A lone tyrosine sits among the glutamates, glutamines and small nonpolar side chains of a largely helical site on the target, a lipoprotein SmpA/OmlA domain-containing protein from Eubacteriales. The binder is a 121-residue nanobody, numbered sequentially along its chain. Every structure and every verdict on binding here comes from computation, not measurement.

Target sequence: MSWIKRHKKLALFLALALIFLGWWWQRSQFTPERWAARPGERHHIVDDLLTQYGGLKGMSQEEVVSLLGPDTDGDQREERLTPGGPEARELLAYPIGSYGLGWGYLFVYLEDGAVTESRIYVD

Starting nanobody: QVQLQESGGGVVGPGGSLRLACAFSGRISDHTVFAWFRQTPGEERDFVAAIRLSSDYTSYGDFVEGRFTITRDNAKNTVNLQMNFLKPEDTADYYCAAVDFRRYSPPTRYWGQGTQVTVSS

In silico complex, binder last:
């Protein structure tokens, strides 16, 4: 009698667990569609976004908005530049959903028309 | 490698409509997003609308307020922008762009020549 036959329930459970982990991992992959469809769920995919595109570094503003859509409020950038920091920097801001006890944001900092840094901020 | 040609611009009165077309040729990947931008002299380009080829998913700039619709015509290899209820503020050069967002690579961007939209009082 084979080991597998004696452990059929465990083998089935492990196989189902691997299928769920694969499905979960696939759901954490960034796509522009997932980003746009559920702004409150972006925290599940934002790390993959930054991994796929090198923190968005070097992208122009046009490229960022083509990928992610317009930011929350471009005309109020100065009000968002200080949600815990005093420095005024040009940025695009994207809400990423509830994160711990606050709201998460992806801040995309620009200098001379190009992204220099992306940072996740939790307020 | 990708060629873009805009058409459909012109002069229209307030409240009027125009339909812009962006004809594309060349090699288009599944990671490509088509977008419309507009620009007035002395200002930066404003995002108007985008469509992802693989899914027809769309997004719009806030100022659009439901007045514009971006669509794709696969038979004609065009991306179209239907503009309704036009206002004088919509006067600009409108540019089609294609941006290939290949994973783990810098994006590749192509621009058209632009087409002028004028909403006269």
């Amino acid at each position: 009698m084979s080991w597998i036959k004696r452990h059929k329930k465990l083998a089935l459970f492990l196989a189902l667990a691997l299928i769920f982990l694969g499905w979960w991992w696939q759901r954490s992959q960034f796509t522009p569609e997932r980003w746009a469809a559920r702004p409150g769920e972006r925290h599940h995919i934002v790390d993959d976004l930054l991994t796929q595109y090198g923190g968005l570094k070097g992208m122009s503003q046009e490229e960022v908005v083509s990928l992610l859509g317009p930011d929350t409020d471009g005309d109020q950038r100065e009000e968002r530049l200080t949600p815990g920091g005093p420095e005024a920097r040009e940025l695009l801001a994207y809400p990423i959903g509830s994160y711990g006890l606050g709201w998460g944001y992806l801040f995309v900092y620009l200098e001379d028309g190009a992204v220099t840094e992306s940072r996740i901020y939790v307020d | 490698q990708v060629q873009l040609q805009e058409s459909g611009g012109g002069v229209v009165g307030p409240g009027g409509s125009l339909r812009l077309a962006c004809a594309f040729s060349g090699r288009i990947s599944d990671h490509t997003v088509f977008a419309w931008f507009r620009q007035t002299p002395g200002e930066e380009r404003d995002f108007v609308a985008a469509i992802r080829l693989s899914s027809d998913y769309t997004s719009y700039g806030d100022f659009v307020e439901g007045r514009f619709t971006i669509t794709r015509d696969n038979a004609k290899n065009t991306v179209n922008l239907q503009m309704n209820f036009l206002k004088p503020e919509d006067t600009a050069d409108y540019y089609c762009a294609a941006v290939d967002f290949r994973r783990y690579s810098p994006p590749t961007r192509y621009w058209g020549q632009g087409t002028q939209v004028t909403v006269s009082s």

At the outset, the nanobody's CDR3 loop lies against that tyrosine, Y53, and nearby target residues from T51 to L67. CDR2 meets the target around E33, while framework aromatics cover target E62, V65 and P70. Each candidate makes its changes to the parent, the best nanobody so far.

Should F101T+Y104F go into the affinity-maturation round? In CDR3, F101 rests among target Y53, M59, E63, S66 and L67, with a backbone hydrogen bond to Y53, and Y104 lies against target T51 and Q52.

No; predicted binding falls sharply, and no reliable pose emerges. Threonine probably cannot fill the ring's space, though the loss of the tyrosine hydroxyl may also contribute.

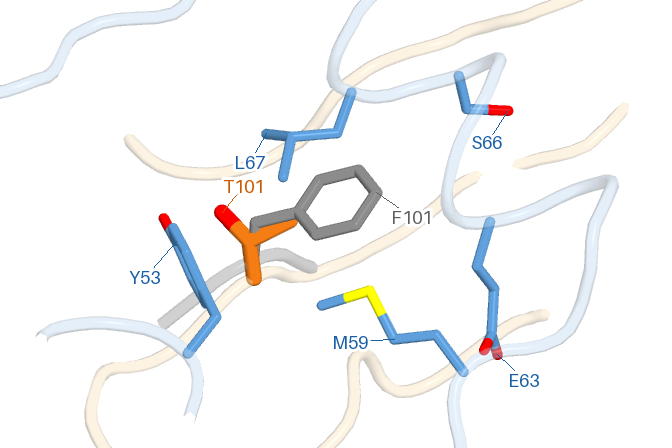
F101T is laid onto the parent's pose beside target Y53, M59, E63, S66 and L67, with the old side chain gray, the new one orange and target residues blue. Each close-up shows one of several predicted models, with close polar atoms joined by dashes; the text goes by what most predictions agree on, which may be fewer bonds.

Is S54P a gain or a loss for binding? This CDR2 serine only grazes target E33.

It is a predicted gain, and becomes the parent. Proline makes no lasting contact itself, but binder R52 trades its salt bridge with target E33 for hydrogen bonds to the backbone of target S66 and L67. Proline restricts the backbone, so it may favor a loop shape that redirects the arginine.

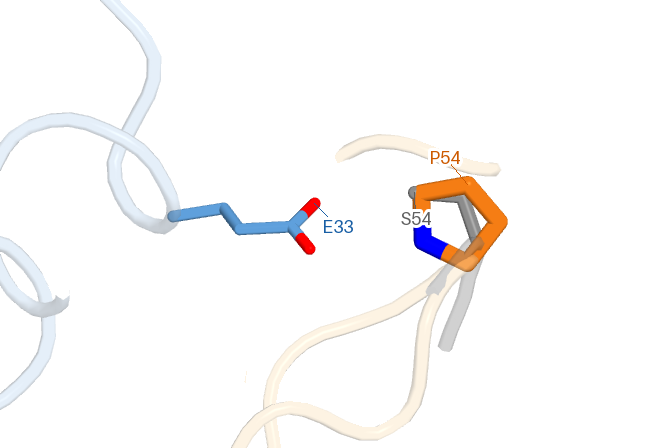
S54P is shown beside target E33.

Does P54S+Y57H compromise binding? P54 has no stable partner on the target, while Y57, also in CDR2, leans on target E33, A36 and A37.

Yes, severely in the prediction, which gives no dependable pose. Undoing the proline presumably costs something, and the smaller, more polar histidine may suit the alanines poorly, but this pair cannot separate the effects.

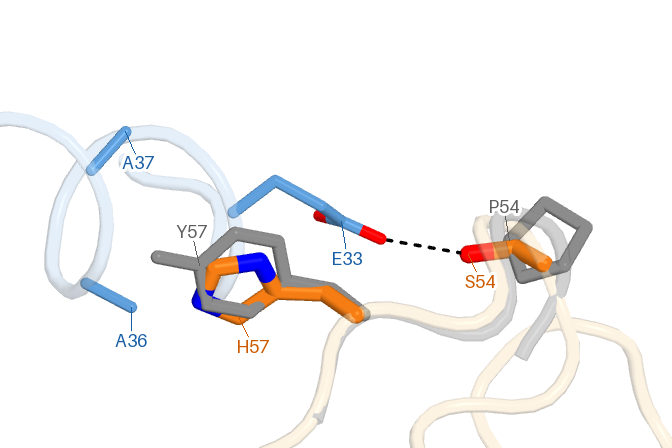
P54S+Y57H is shown with target E33, A36 and A37.

Should S55G+Y104S be carried forward? S55 in CDR2 hydrogen-bonds to target E33, and Y104 covers target T51 and Q52, bonding backbone to backbone with the latter.

No; the pair is expected to undermine binding badly, and the nanobody's placement becomes uncertain. A hydrogen-bonding hydroxyl and a broad ring disappear together, and either could be responsible.

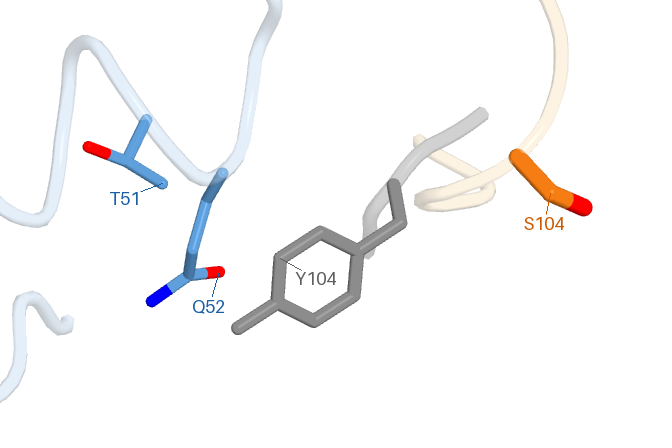
Y104S is shown with target T51 and Q52.

Is Y104G alone a gain or a loss? It removes the whole side chain that lies along target T51 and Q52.

It is a large predicted loss. Glycine hardly reaches Q52, and the backbone hydrogen bond is gone. Binder R103 picks up a hydrogen bond to target Q29 and a salt bridge to target D48, which do not compensate. The ring may both supply contact surface and hold the backbone in place.

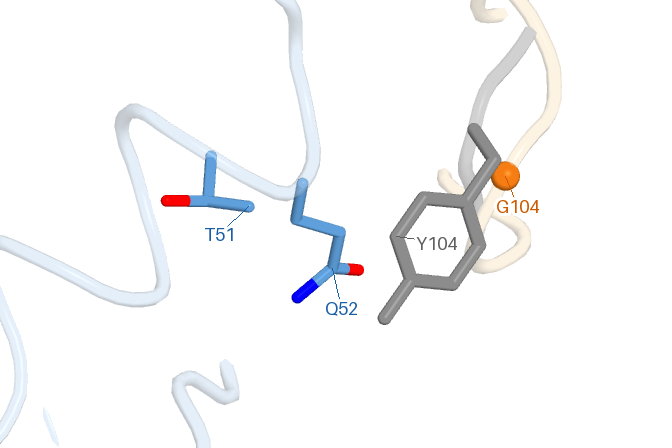
Y104G is shown with target T51 and Q52.

Does Y57I+F101R compromise binding? Y57 meets target E33, A36 and A37, and F101 occupies the patch around target Y53, M59 and L67.

Yes, modelled binding is far worse, with no trustworthy pose. A charged arginine seems ill suited to that largely nonpolar patch, and branched isoleucine cannot copy a flat ring, though neither change is isolated here.

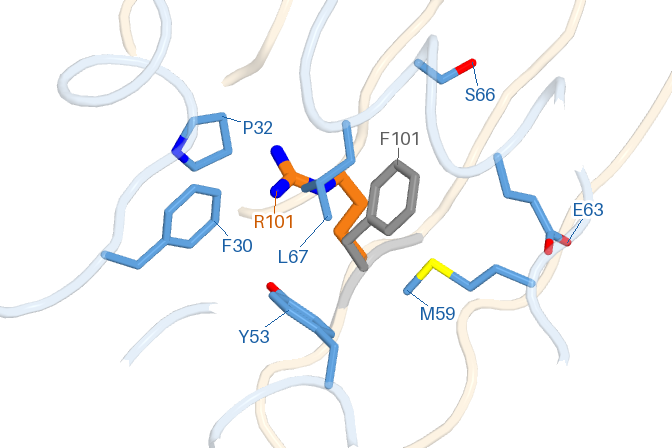
F101R is laid onto the parent's pose among target F30, P32, Y53, M59, E63, S66 and L67.

Does R52S belong in the maturation round? In the parent, this CDR2 arginine hydrogen-bonds to the backbone of target S66 and L67.

No; predicted binding drops steeply, and the complex has no clear arrangement. Serine can donate a hydrogen bond too, but is probably much too short to span the gap.

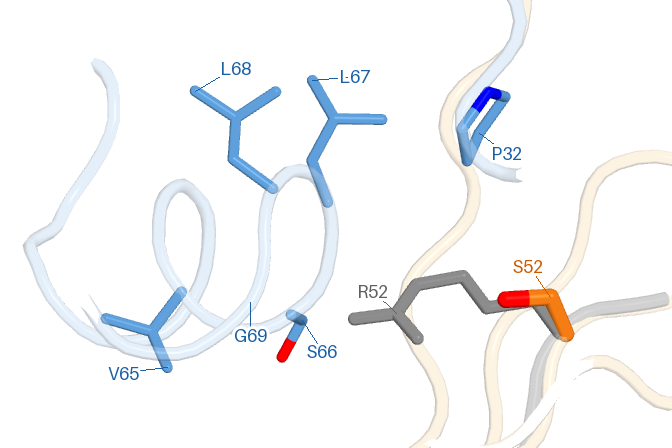
R52S is laid onto the parent's pose near target P32 and V65 through G69.

Would Y104Q count as a gain or a loss? The tyrosine sits against target T51 and Q52 and shares a backbone hydrogen bond with Q52.

It is a heavy computed loss, leaving the pose unresolved. Glutamine offers length and polarity yet fails as glycine does, which suggests that the position needs something like tyrosine's broad, rigid face.

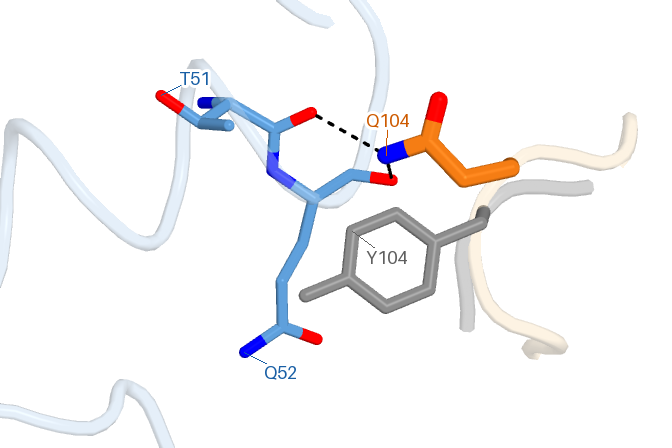
Y104Q is shown with target T51 and Q52.

Is binding compromised by P107K+R109Y? In CDR3, P107 touches target M59 and E63, while R109 forms a salt bridge with E63 and a hydrogen bond to target S60.

Yes, it is predicted to suffer greatly, and no convincing pose remains. Lysine may loosen a turn that proline holds, or tyrosine may fit poorly beside E63; the blame cannot be divided.

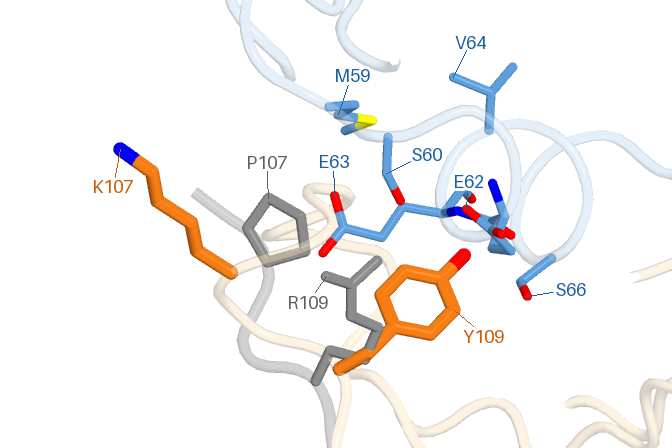
P107K+R109Y is laid onto the parent's pose near target M59, S60, E62 and E63.

Should R52E+R109Y be kept? R52 reaches the target backbone at S66 and L67, and R109 engages target S60 and E63.

No; expected binding is much weaker, with no settled placement. Glutamate cannot donate arginine's hydrogen bonds, and together the changes make the binder more negative against an acidic site. Both are plausible causes.

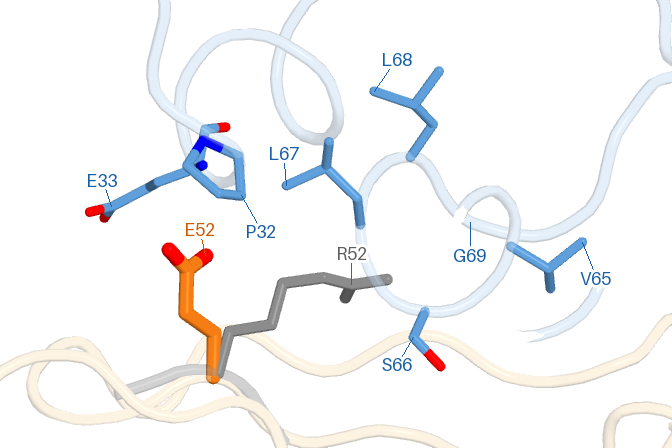
R52E is laid onto the parent's pose near target P32, E33, S66 and L67.

Is S59H a gain or a loss? The binder's S59, in CDR2, brushes target G69 and P70.

It is a predicted loss. Histidine settles against G69, but binder R52 loses its hydrogen bond to the backbone of target S66. The added bulk may disturb a neighboring interaction worth more than the new contact.

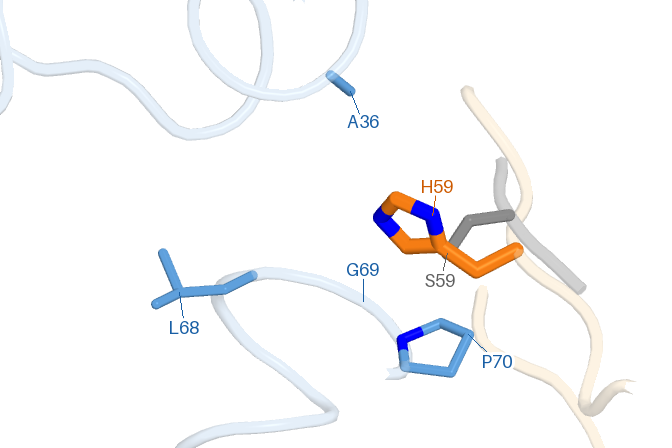
S59H is shown with target A36, L68, G69 and P70.

Does Y57H compromise binding when P54 stays in place? The tyrosine covers target E33, A36 and A37.

Yes, computed binding is far weaker, and the pose is again unreliable. Histidine is therefore damaging even without the proline reversal, perhaps because the two alanines favor a larger, less polar ring.

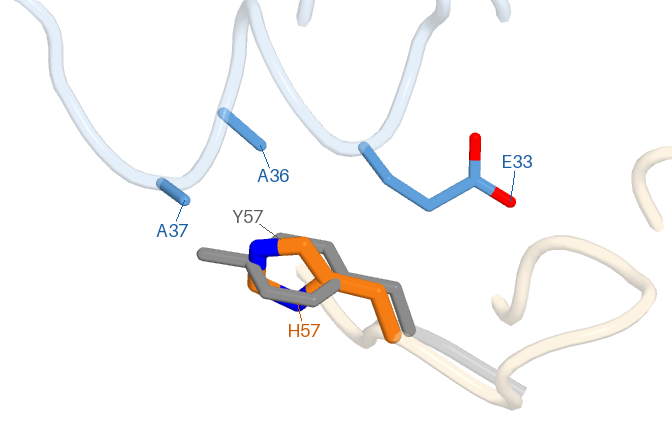
Y57H is shown with target E33, A36 and A37.

Should S105D go into the maturation round? This CDR3 serine makes only glancing contact with target Q52 and Y53.

No; it is predicted to undermine binding severely, with no credible pose. Such faint contacts do not explain the result, though an effect on loop shape or charge is possible.

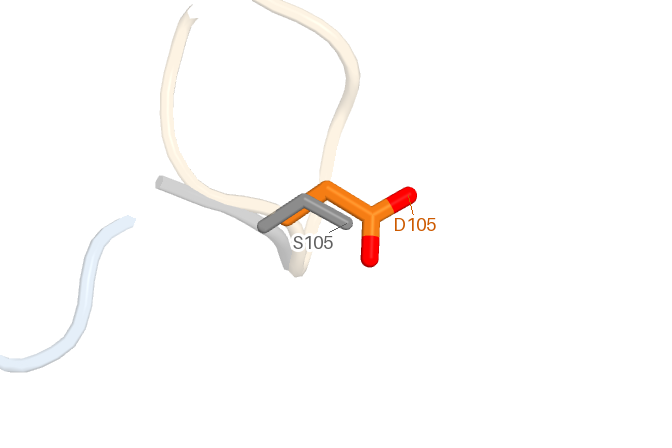
S105D is shown with no target residue near enough to be drawn.

Is S105G a gain or a loss? It strips the side chain from the same serine, at the fringe of target Q52 and Y53.

It is another large predicted loss, and the placement stays uncertain. Since glycine is neutral, charge cannot account for both results. Serine may instead help to shape CDR3 next to Y104.

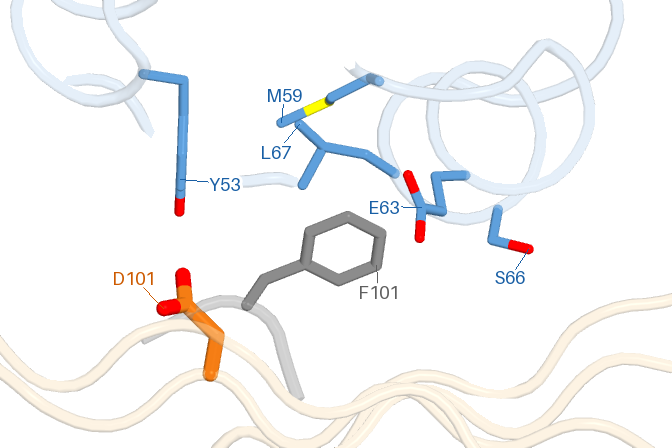
S105G is shown with no target residue in drawing range.

Does A35R+F101D compromise binding? A35 in CDR1 scarcely meets target S66, whereas F101 nestles against target Y53, M59, E63, S66 and L67.

Yes, modelled binding deteriorates greatly, and no firm pose is found. Aspartate would put negative charge near E63 and leave nonpolar surface uncovered, while arginine might crowd the interface. Either could suffice.

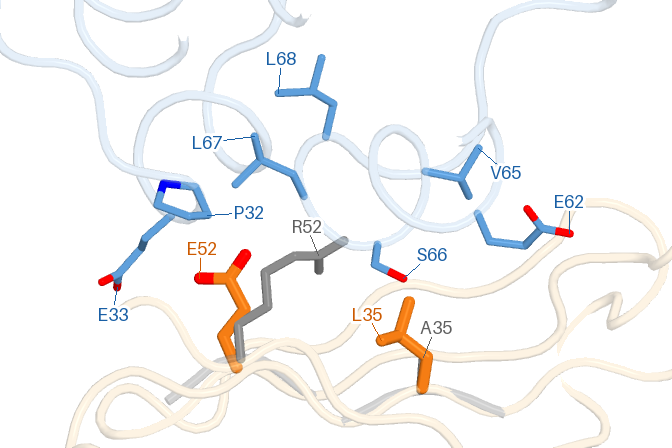
F101D is laid onto the parent's pose among target Y53, M59, E63, S66 and L67.

Should A35L+R52E move ahead? A35 lies just within reach of target S66, and R52 bonds to the backbone of target S66 and L67.

No; predicted binding is far poorer, without a dependable pose. Leucine's part is unknown, but every candidate that replaces R52 fares badly, consistent with a need for its long hydrogen-bond donor.

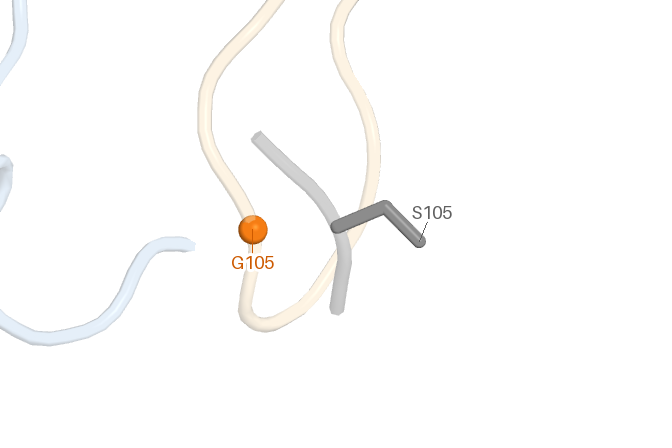
A35L+R52E is laid onto the parent's pose near target E33, E62, S66 and L67.

Is R109N a gain or a loss? The arginine hydrogen-bonds to target S60 and lies against target E63 in a salt bridge.

It is a predicted gain, and joins S54P in the parent. Asparagine gives up those interactions for a hydrogen bond to E63, and binder framework F37 regains the contact with target V65 seen at the start. A compact polar side chain may let the framework sit closer.

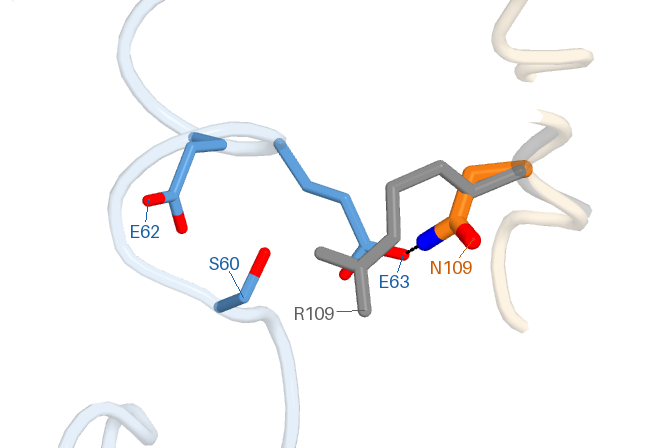
R109N is shown with target S60, E62 and E63.

Does Y57F+V99F compromise binding? Y57 rests on target E33, A36 and A37, while V99 in CDR3 only skims target E63 and S66.

It doesn't; it is predicted to strengthen binding, and both changes are kept. F57 still meets E33 and A36, though no longer A37, and F99 now lies against target E62, E63 and S66. Filling spare room along that helix is a plausible reason, but neither change is tested alone.

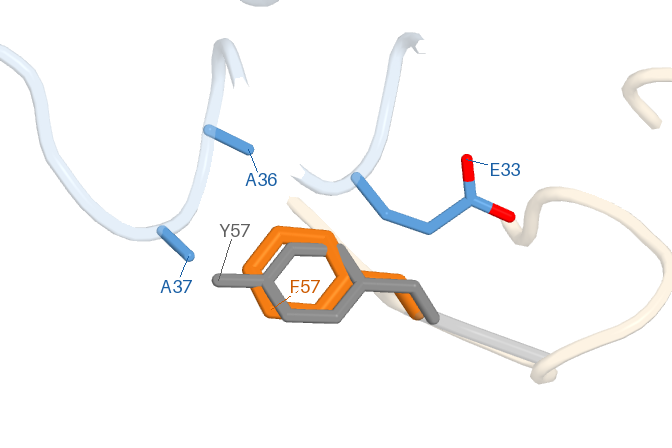
Y57F is shown with target E33, A36 and A37.

The best design overall is S54P+Y57F+V99F+R109N. It is predicted to bind far better than the starting nanobody, with moderate confidence in the modelled interface.

Final sequence: QVQLQESGGGVVGPGGSLRLACAFSGRISDHTVFAWFRQTPGEERDFVAAIRLPSDFTSYGDFVEGRFTITRDNAKNTVNLQMNFLKPEDTADYYCAAFDFRRYSPPTNYWGQGTQVTVSS

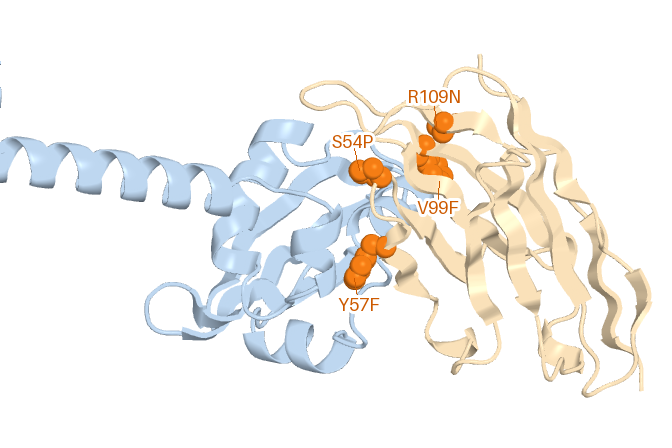
The whole final complex is shown with the target pale blue, the binder pale orange and the side chains that differ from the start as orange spheres.

What does this target want from a binder?

The predictions favor broad aromatic contact: binder F101 on the patch formed by target Y53, M59 and L67, Y104 along target T51 and Q52, and tyrosine or phenylalanine at position 57 over target E33 and A36. F99, favored in combination with F57, adds a ring against the target helix that framework F37, F47 and W111 also touch.

Among polar groups, they favor the long reach of binder R52 to the target backbone at S66, and a compact asparagine at 109 beside target E63, even at the cost of a salt bridge. They also favor binder P54 and S105, which may act through loop shape.

They argue against glycine or glutamine at binder position 104, histidine at 57 or 59, and replacing R52 or S105. Polar or charged substitutes for F101 and changes to S55 or P107 also look risky, although that evidence comes only from paired changes.